# Tuning a nanobody against a dinitrogenase iron-molybdenum cofactor biosynthesis domain

The target is a dinitrogenase iron-molybdenum cofactor biosynthesis domain-containing protein from the FCB group.

Target sequence: MKIAIPLVSGKLSSHFGHCDQFGIYEIEENKIVSTKMENPPGHEPGALPKWLKENSVTLVLAGGMGSRAQNLFESFGIHVSIGVPSWTPEEIVKAYLEDKLPIGDNICDH

Starting nanobody, numbered sequentially rather than by an antibody scheme: EVQLVESGGGLVQPGGSLRLSCAASRFTSSILYMYWVRQAPGKGLEWVSEIHIILGTTKYPDSVKGRFTISRDNAKNTLYLQMNSLRPEDTAVYYCAAGSHGRYRRRNLDGIPYRGQGTLVTVSS

Backbone model:
């Protein structure tokens, strides 16, 4: 299974549509087995979810994403997790796999 | 809209086994976790198990660990709870639930976005 993270300047982009790279992480048995950085296609509607599907991505970890983009990912069968902090992609994936990533859990989570 | 329908509840003797099913449909892209939660008579909701639907990782509270197994059939979009070595204190209405993050354990179980109508499990001799 593959996790994709939209990046700007080496960290998770707070706005999904404003990214210069994607970090793509292949996961087997809850461990990272492959990593690569990919340049996405242009910002035309539907181009990013289609391209991610063609790369066999099953999950996107993102900061913010509008409802139209979320619906497009759903139509391609790609899951999304919103509210991810703008950390480095390696930090994000490791924390996610360890169940330590503060998704949607900012200051109010005791 | 997300739909969750539980089945498989019933009357069973102590030490017996039961398998619950939850038919799930119309999941949104933000659903990443499924749960079983239960409510015993006169008590609040208790978390029973959790599965990450992409990674397949599972978690259990100590009260059921080793006796209960959560699993999911991705092709049928069906969640299961295999309950073994049942005890009278396992008597409860069992609910299938779904959400976007794995932090609903003891806190804010009422805040899980999607929950089915429940299926009754009675463990009695």
């Amino acid at each position: 299974m593959k996790i994709a993270i939209p990046l700007v300047s080496g960290k998770l982009s707070s706005h999904f549509g404003h990214c210069d790279q994607f970090g793509i992480y292949e996961i087997e048995e809850n461990k990272i087995v492959s990593t690569k950085m990919e340049n996405p296609p242009g910002h035309e509607p539907g181009a990013l979810p289609k391209w991610l599907k063609e790369n066999s991505v099953t999950l996107v970890l993102a900061g913010g994403m509008g409802s139209r983009a979320q619906n497009l990912f759903e139509s391609f069968g790609i899951h999304v997790s919103i509210g991810v902090p703008s950390w480095t992609p390696e930090e994000i994936v490791k924390a996610y796999l360890e169940d330590k990533l503060p998704i949607g859990d900012n200051i109010c989570d005791h | 809209e997300v739909q969750l329908v539980e089945s498989g509840g019933g009357l069973v003797q102590p030490g017996g086994s039961l398998r619950l099913s939850c038919a799930a449909s119309r999941f949104t892209s933000s659903i990443l976790y499924m749960y079983w939660v239960r409510q015993a008579p006169g008590k609040g909701l208790e978390w029973v198990s959790e599965i990450h639907i992409i990674l397949g990782t599972t978690k259990y509270p100590d009260s059921v660990k080793g006796r209960f197994t959560i699993s999911r059939d991705n092709a049928k979009n069906t969640l299961y709870l295999q309950m073994n070595s049942l005890r009278p204190e396992d008597t409860a209405v069992y609910y299938c639930a779904a959400g976007s993050h794995g932090r609903y354990r003891r806190r804010n179980l009422d805040g899980i976005p999607y929950r089915g109508q429940g299926t009754l499990v009675t463990v009695s001799s």

All structures and binding changes here are computed predictions, not laboratory measurements.

## 1. F27Y

In terms of predicted binding, F27Y is neither a gain nor a loss relative to the template, the best design so far, which is now the starting nanobody. In the binder's CDR1 loop, F27 only grazes target E74. Tyrosine adds a hydroxyl, and Y27 both hydrogen-bonds to and rests against target H79. Elsewhere, binder R106 gains a hydrogen bond to the backbone of target D99, while binder L55 loses its packing on target Y96. These changes may cancel, and the template keeps F27.

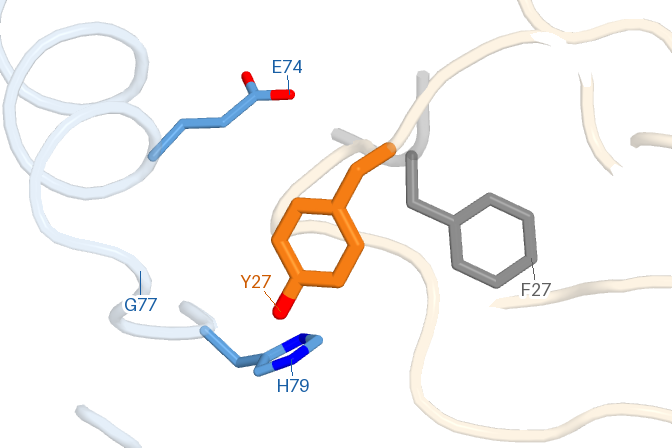
F27Y near target E74, G77 and H79, with the old side chain gray, the new one orange and target residues blue. The close-ups each come from a single predicted structure, whose polar contacts are dashed; a bond that most other predictions lack is treated as absent in the text.

## 2. L55G

Let's talk about L55G. It is predicted to hurt binding. L55, in CDR2, lies against target M1, Y96 and L97, a hydrophobic patch well matched to leucine. Glycine has no side chain to cover that patch, which probably explains why the variant cannot be placed confidently on the target. L55 stays.

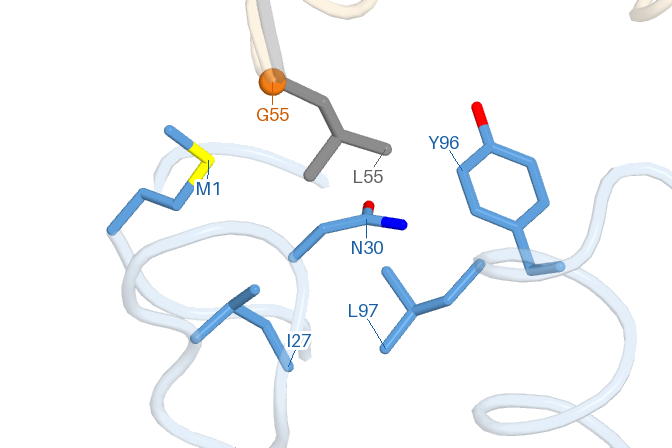
L55G laid onto the template's pose, near target M1, Y96 and L97.

## 3. I54S

I54S within CDR2 disfavors binding in the prediction. Binder I54 packs against target M1 and H79, whereas the serine variant has no reliable pose. A small polar side chain is likely a poor replacement for that nonpolar surface, and the substitution is dropped.

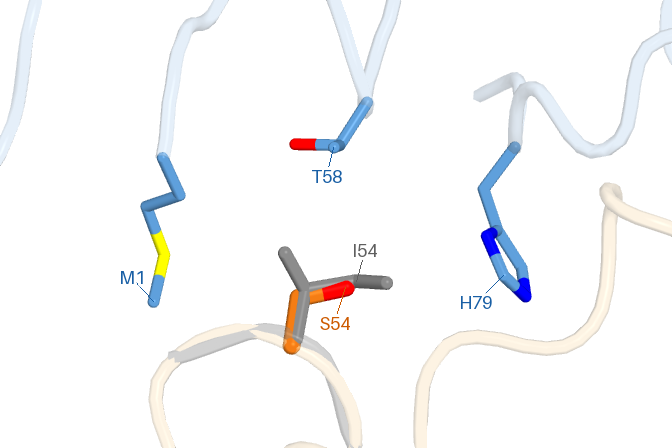
I54S laid onto the template's pose, near target M1, T58 and H79.

## 4. Y33I

The Y33I variant is computed to be a weaker binder than the template. Y33, in CDR1, only brushes target Y96 and D99, yet with isoleucine the docking becomes uncertain. Such light contacts do not explain the loss, though the ring may help shape the binder's own loops. Y33 remains.

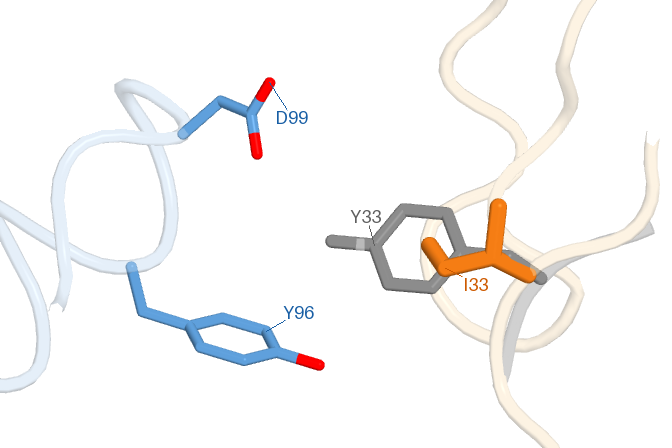
Y33I beside target Y96 and D99.

## 5. L55F

Grafting L55F onto the template loosens its predicted grip. Leucine's packing on target M1, Y96 and L97 gives way to an uncertain pose, even though phenylalanine is also hydrophobic. Since glycine loses ground too, the patch seems to select for size and shape. Leucine is retained.

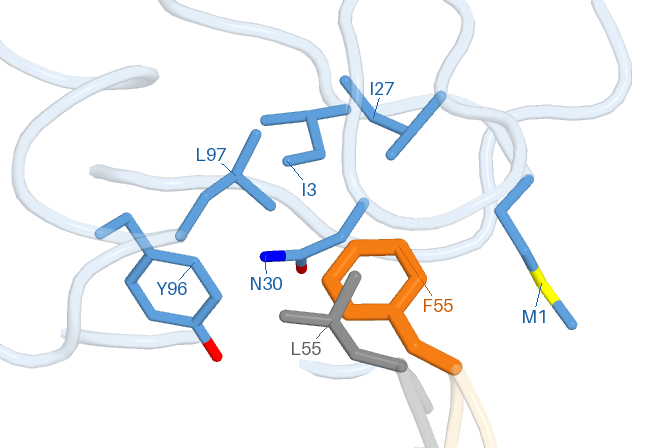
L55F among target M1, I27, Y96 and L97.

## 6. S29K + I31R + R107Q

For predicted binding, S29K + I31R + R107Q is a step backward. In CDR1, S29 hydrogen-bonds to the backbone of target Q70, packs on target E74 and shares a backbone-to-backbone hydrogen bond with target V80. Binder I31 skims target H79, and R107 in CDR3 has no steady partner. The variant finds no convincing pose and is set aside. Lysine may not fit serine's niche, but the three effects cannot be separated.

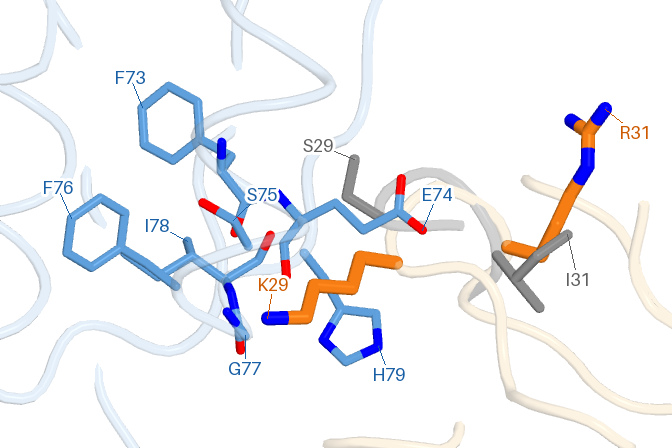
S29K and I31R laid onto the template's pose, near target E74, I78 and H79.

## 7. L32H + D110E + G111A

Consider L32H + D110E + G111A. The combination is expected to hurt binding. L32, in CDR1, sits on the target's strand residues L59, H79 and S81, while D110 and G111 in CDR3 make no lasting target contact. The variant's placement is unresolved. Putting polar histidine against target L59 is a plausible cause, although the CDR3 substitutions could contribute. None is kept.

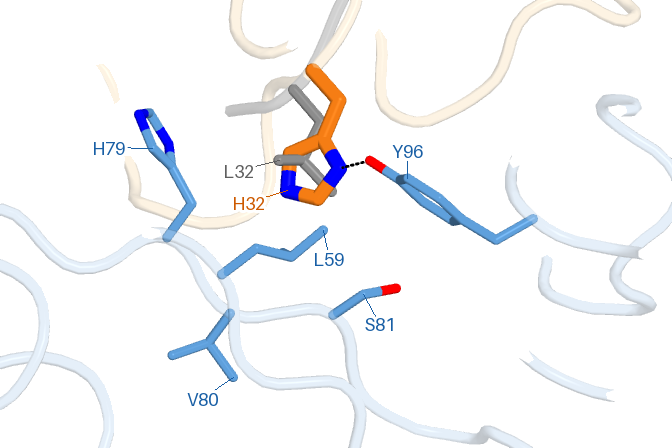
L32H facing target L59, H79 and S81.

## 8. L55F + G102S + R105S

L55F + G102S + R105S, spanning CDR2 and CDR3, disfavors modelled binding. In the template, L55 covers target M1, Y96 and L97, G102 lightly touches target D99, and R105 forms a salt bridge with that aspartate. No dependable pose emerges for the variant. L55F is already unfavorable alone, so this says little about either serine, and the template stands.

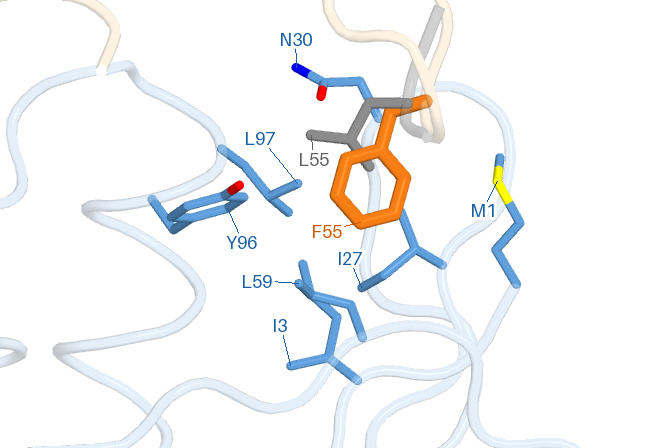
L55F in this variant, near target M1, L59, Y96 and L97.

## 9. G102H

By prediction, the G102H variant binds more weakly than the template. Binder G102 just reaches target D99, and with histidine the complex is no longer well defined. The ring may crowd the site, or CDR3 may need glycine's backbone freedom; the contacts do not settle it. G102 stays.

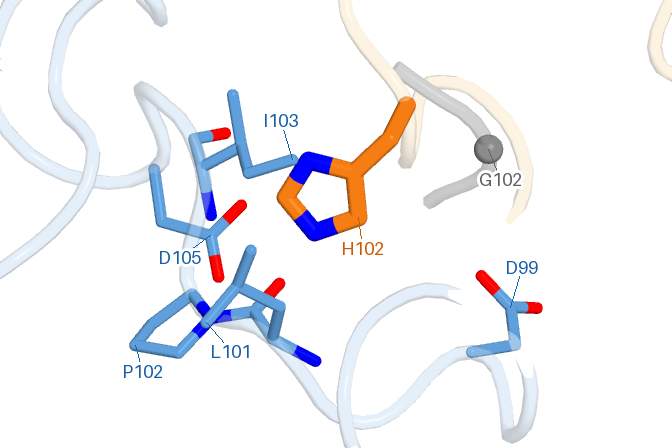
G102H near target D99, L101 and I103.

## 10. H52N + H101R + R107E

Adding H52N + H101R + R107E to the template leaves its predicted grip about the same. In CDR2, H52 packs against and hydrogen-bonds to target Y96. Asparagine gives up the packing but hydrogen-bonds to both target Y96 and D99. In CDR3, position 101 still grazes target I103, and 107 still has no steady partner.

Elsewhere, binder R26 gains a salt bridge with target E74, and binder Y33 gains packing and a hydrogen bond with target D99, which loses its salt bridge to binder R105. Polar groups must shed water to pair up, which may be why the new bonds bring no net gain. The template is unchanged.

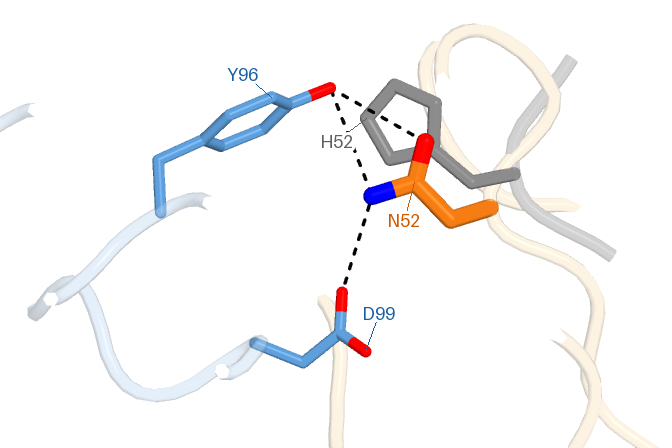
H52N beside target Y96 and D99.

## 11. S29G

In terms of computed binding, S29G is a step back from the template. Binder S29 engages target Q70, E74 and V80, but the glycine variant has no trustworthy pose. Glycine could in principle keep the backbone bond to target V80, so the cost may come from the missing side chain or a floppier CDR1. S29 is retained.

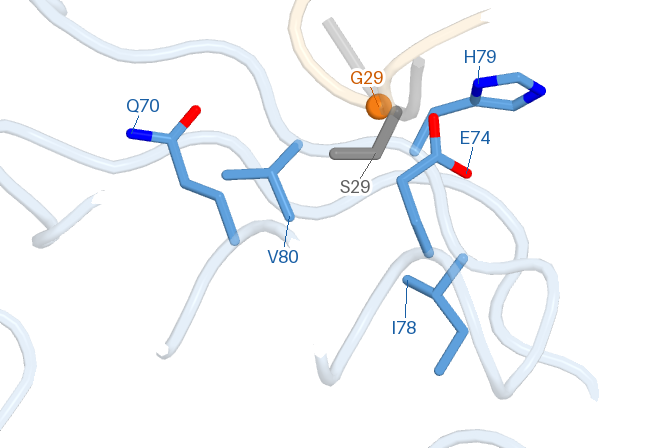
S29G near target Q70, E74 and V80.

## 12. S30T

Let's look at S30T. It is predicted to help binding. In CDR1, S30 hardly reaches target V80, whereas T30 packs against it. Threonine keeps the hydroxyl and adds a methyl group, which plausibly suits the nonpolar valine. Binder K59 also gains packing on target D99. This variant becomes the template.

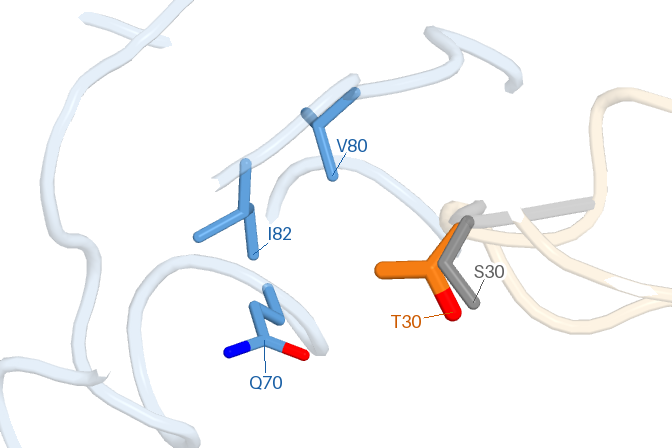
S30T near target Q70, V80 and I82.

## 13. L32I

L32I within CDR1 has a roughly neutral influence on predicted binding. Leucine contacts target L59, H79 and S81, while isoleucine keeps only S81. Binder I54 picks up target L59, and binder T30 loses its packing on target V80. A hydrophobic neighbor may thus compensate for the altered branching. The template keeps L32.

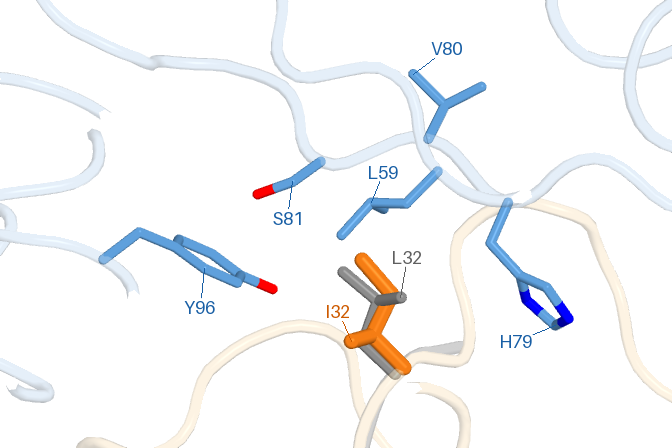
L32I facing target L59, H79, V80 and S81.

## 14. K59T

As modelled, the K59T variant is about as good a binder as the template. K59, in CDR2, packs on target D99 and forms a salt bridge with it. Threonine makes no steady contact, and binder T30 also slips off target V80. The salt bridge therefore appears dispensable, but with nothing gained, K59 stays.

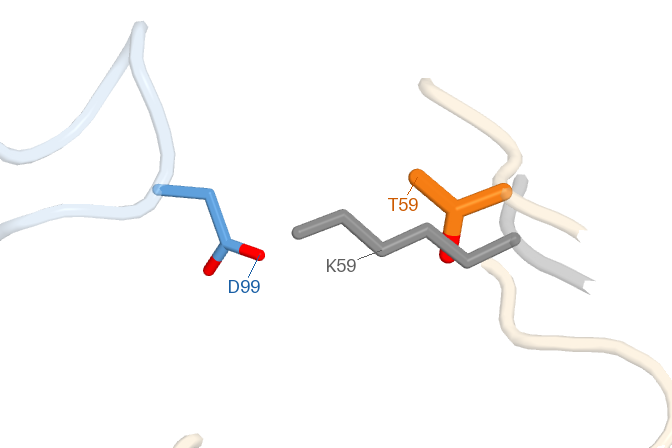
K59T near target D99.

## 15. I54L

Grafting I54L onto the template improves its predicted grip. Binder L54 preserves isoleucine's packing on target M1 and H79 and also reaches target L59, while binder T57 regains its starting contact with target N30. Leucine branches farther from the backbone than isoleucine, which may fill this hydrophobic site better. The template now carries S30T + I54L.

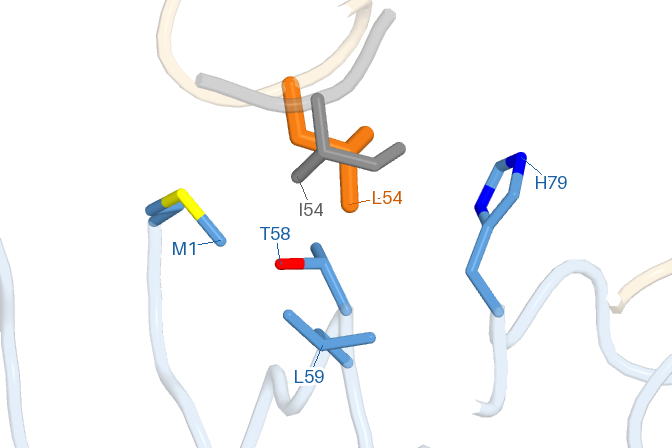
I54L among target M1, T58, L59 and H79.

## 16. Y104Q + L109P + D110E

For expected binding, Y104Q + L109P + D110E is an improvement over the template. None of these CDR3 positions has a steady target contact beforehand, and afterward only Q104 brushes target I103. Binder E50 no longer sits near the like charge of target D99, and binder K59 loses its salt bridge to that residue.

Relief of repulsion or a reshaped CDR3 could be responsible, but direct contacts explain little and no single substitution can take the credit. All three join the template.

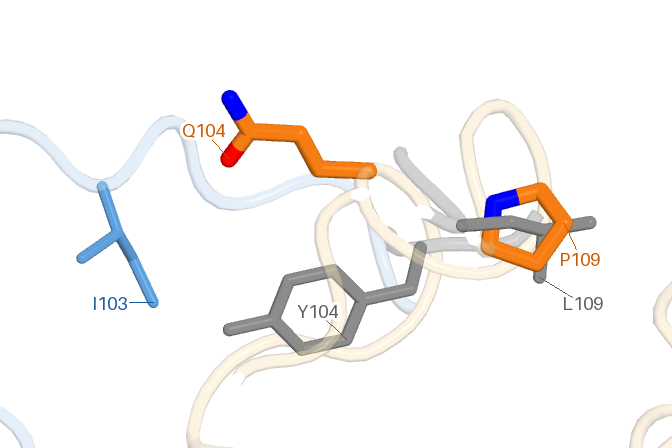
Y104Q and L109P with target I103, the earlier binder laid onto the new pose.

## 17. T28R

Let's turn to T28R. It makes no clear difference to predicted binding. In CDR1, T28 only skims target E74 and H79. Arginine hydrogen-bonds to target N71 and makes both packing contact and a salt bridge with target E74, to which binder S29 adds a backbone hydrogen bond. The cost of desolvating and immobilizing a long, charged side chain may offset these gains. T28 remains.

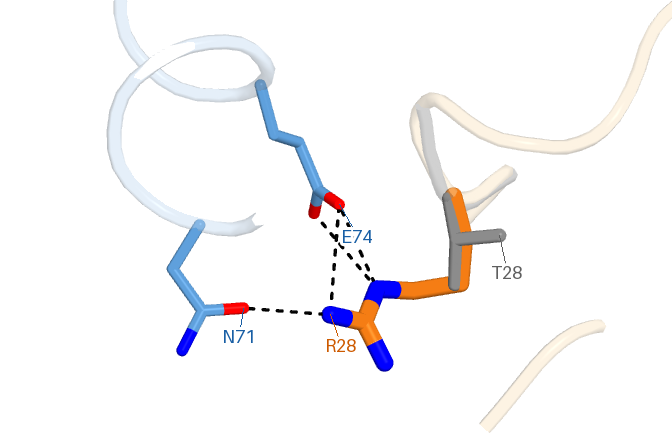
T28R beside target N71 and E74.

## 18. I31K

I31K within CDR1 strongly disfavors predicted binding. Both isoleucine and lysine make only glancing contact with target H79, so the contacts do not explain this large loss. Isoleucine may support the loop's shape, or a positive charge may be unwelcome here. Either would fit the unfavorable variant containing I31R. The template keeps I31.

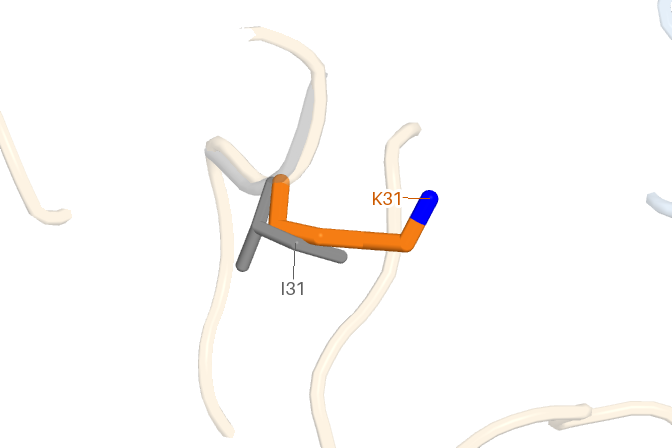
I31K, with no target residue close enough to be drawn.

## 19. H52Y

The H52Y variant is predicted to be a far weaker binder than the template. Binder H52 both packs on and hydrogen-bonds to target Y96, whereas the tyrosine variant cannot be positioned with confidence. The smaller asparagine is tolerated alongside other substitutions in variant 10, which suggests that tyrosine is too large. H52 stays.

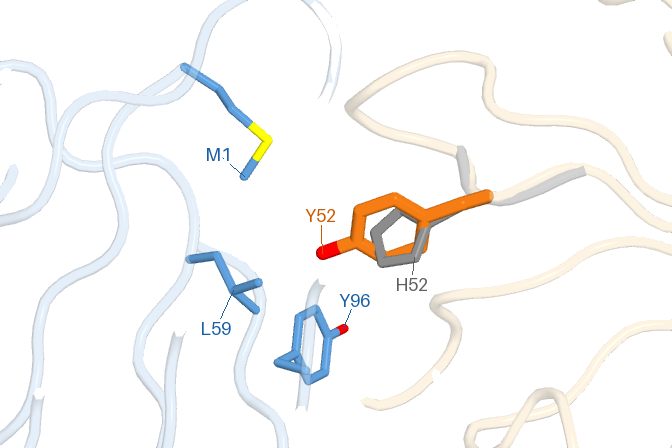
H52Y laid onto the template's pose, near target M1, L59 and Y96.

## The resulting design

The best design overall is variant 16, carrying S30T + I54L + Y104Q + L109P + D110E. Its predicted binding is far better than that of the starting nanobody, and its interface is modelled with moderate confidence.

Final sequence: EVQLVESGGGLVQPGGSLRLSCAASRFTSTILYMYWVRQAPGKGLEWVSEIHILLGTTKYPDSVKGRFTISRDNAKNTLYLQMNSLRPEDTAVYYCAAGSHGRQRRRNPEGIPYRGQGTLVTVSS

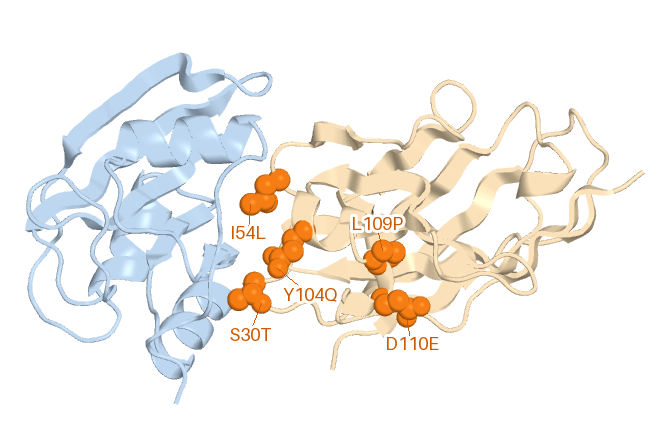
The whole final complex, with the target pale blue, the binder pale orange and side chains that differ from the start as orange spheres.

## What this target wants from a binder

The predictions favor medium-sized aliphatic side chains at the heart of the interface. Binder L32 covers target L59, H79 and S81; binder L54 covers target M1, L59 and H79; and binder L55 covers target M1, Y96 and L97. Isoleucine does about as well at 32 but less well at 54.

Around this core, compact polar residues are favored, with binder H52 against target Y96 and binder S29 beside target E74, its backbone paired with target V80. Threonine is preferred to serine at binder position 30, although its packing on target V80 does not persist in the final complex. CDR3 contributes H101 against target I103 and an R106 salt bridge with target D99, and the loop's Q104, P109 and E110 are favored as a set.

On the binder, the predictions argue against glycine or phenylalanine at 55, serine at 54, glycine at 29, isoleucine at 33 and histidine at 102, and most strongly against lysine at 31 and tyrosine at 52. Adding a salt bridge through binder position 28 or removing one at 59 changes little, so the predictions favor a close nonpolar fit over extra charge pairs.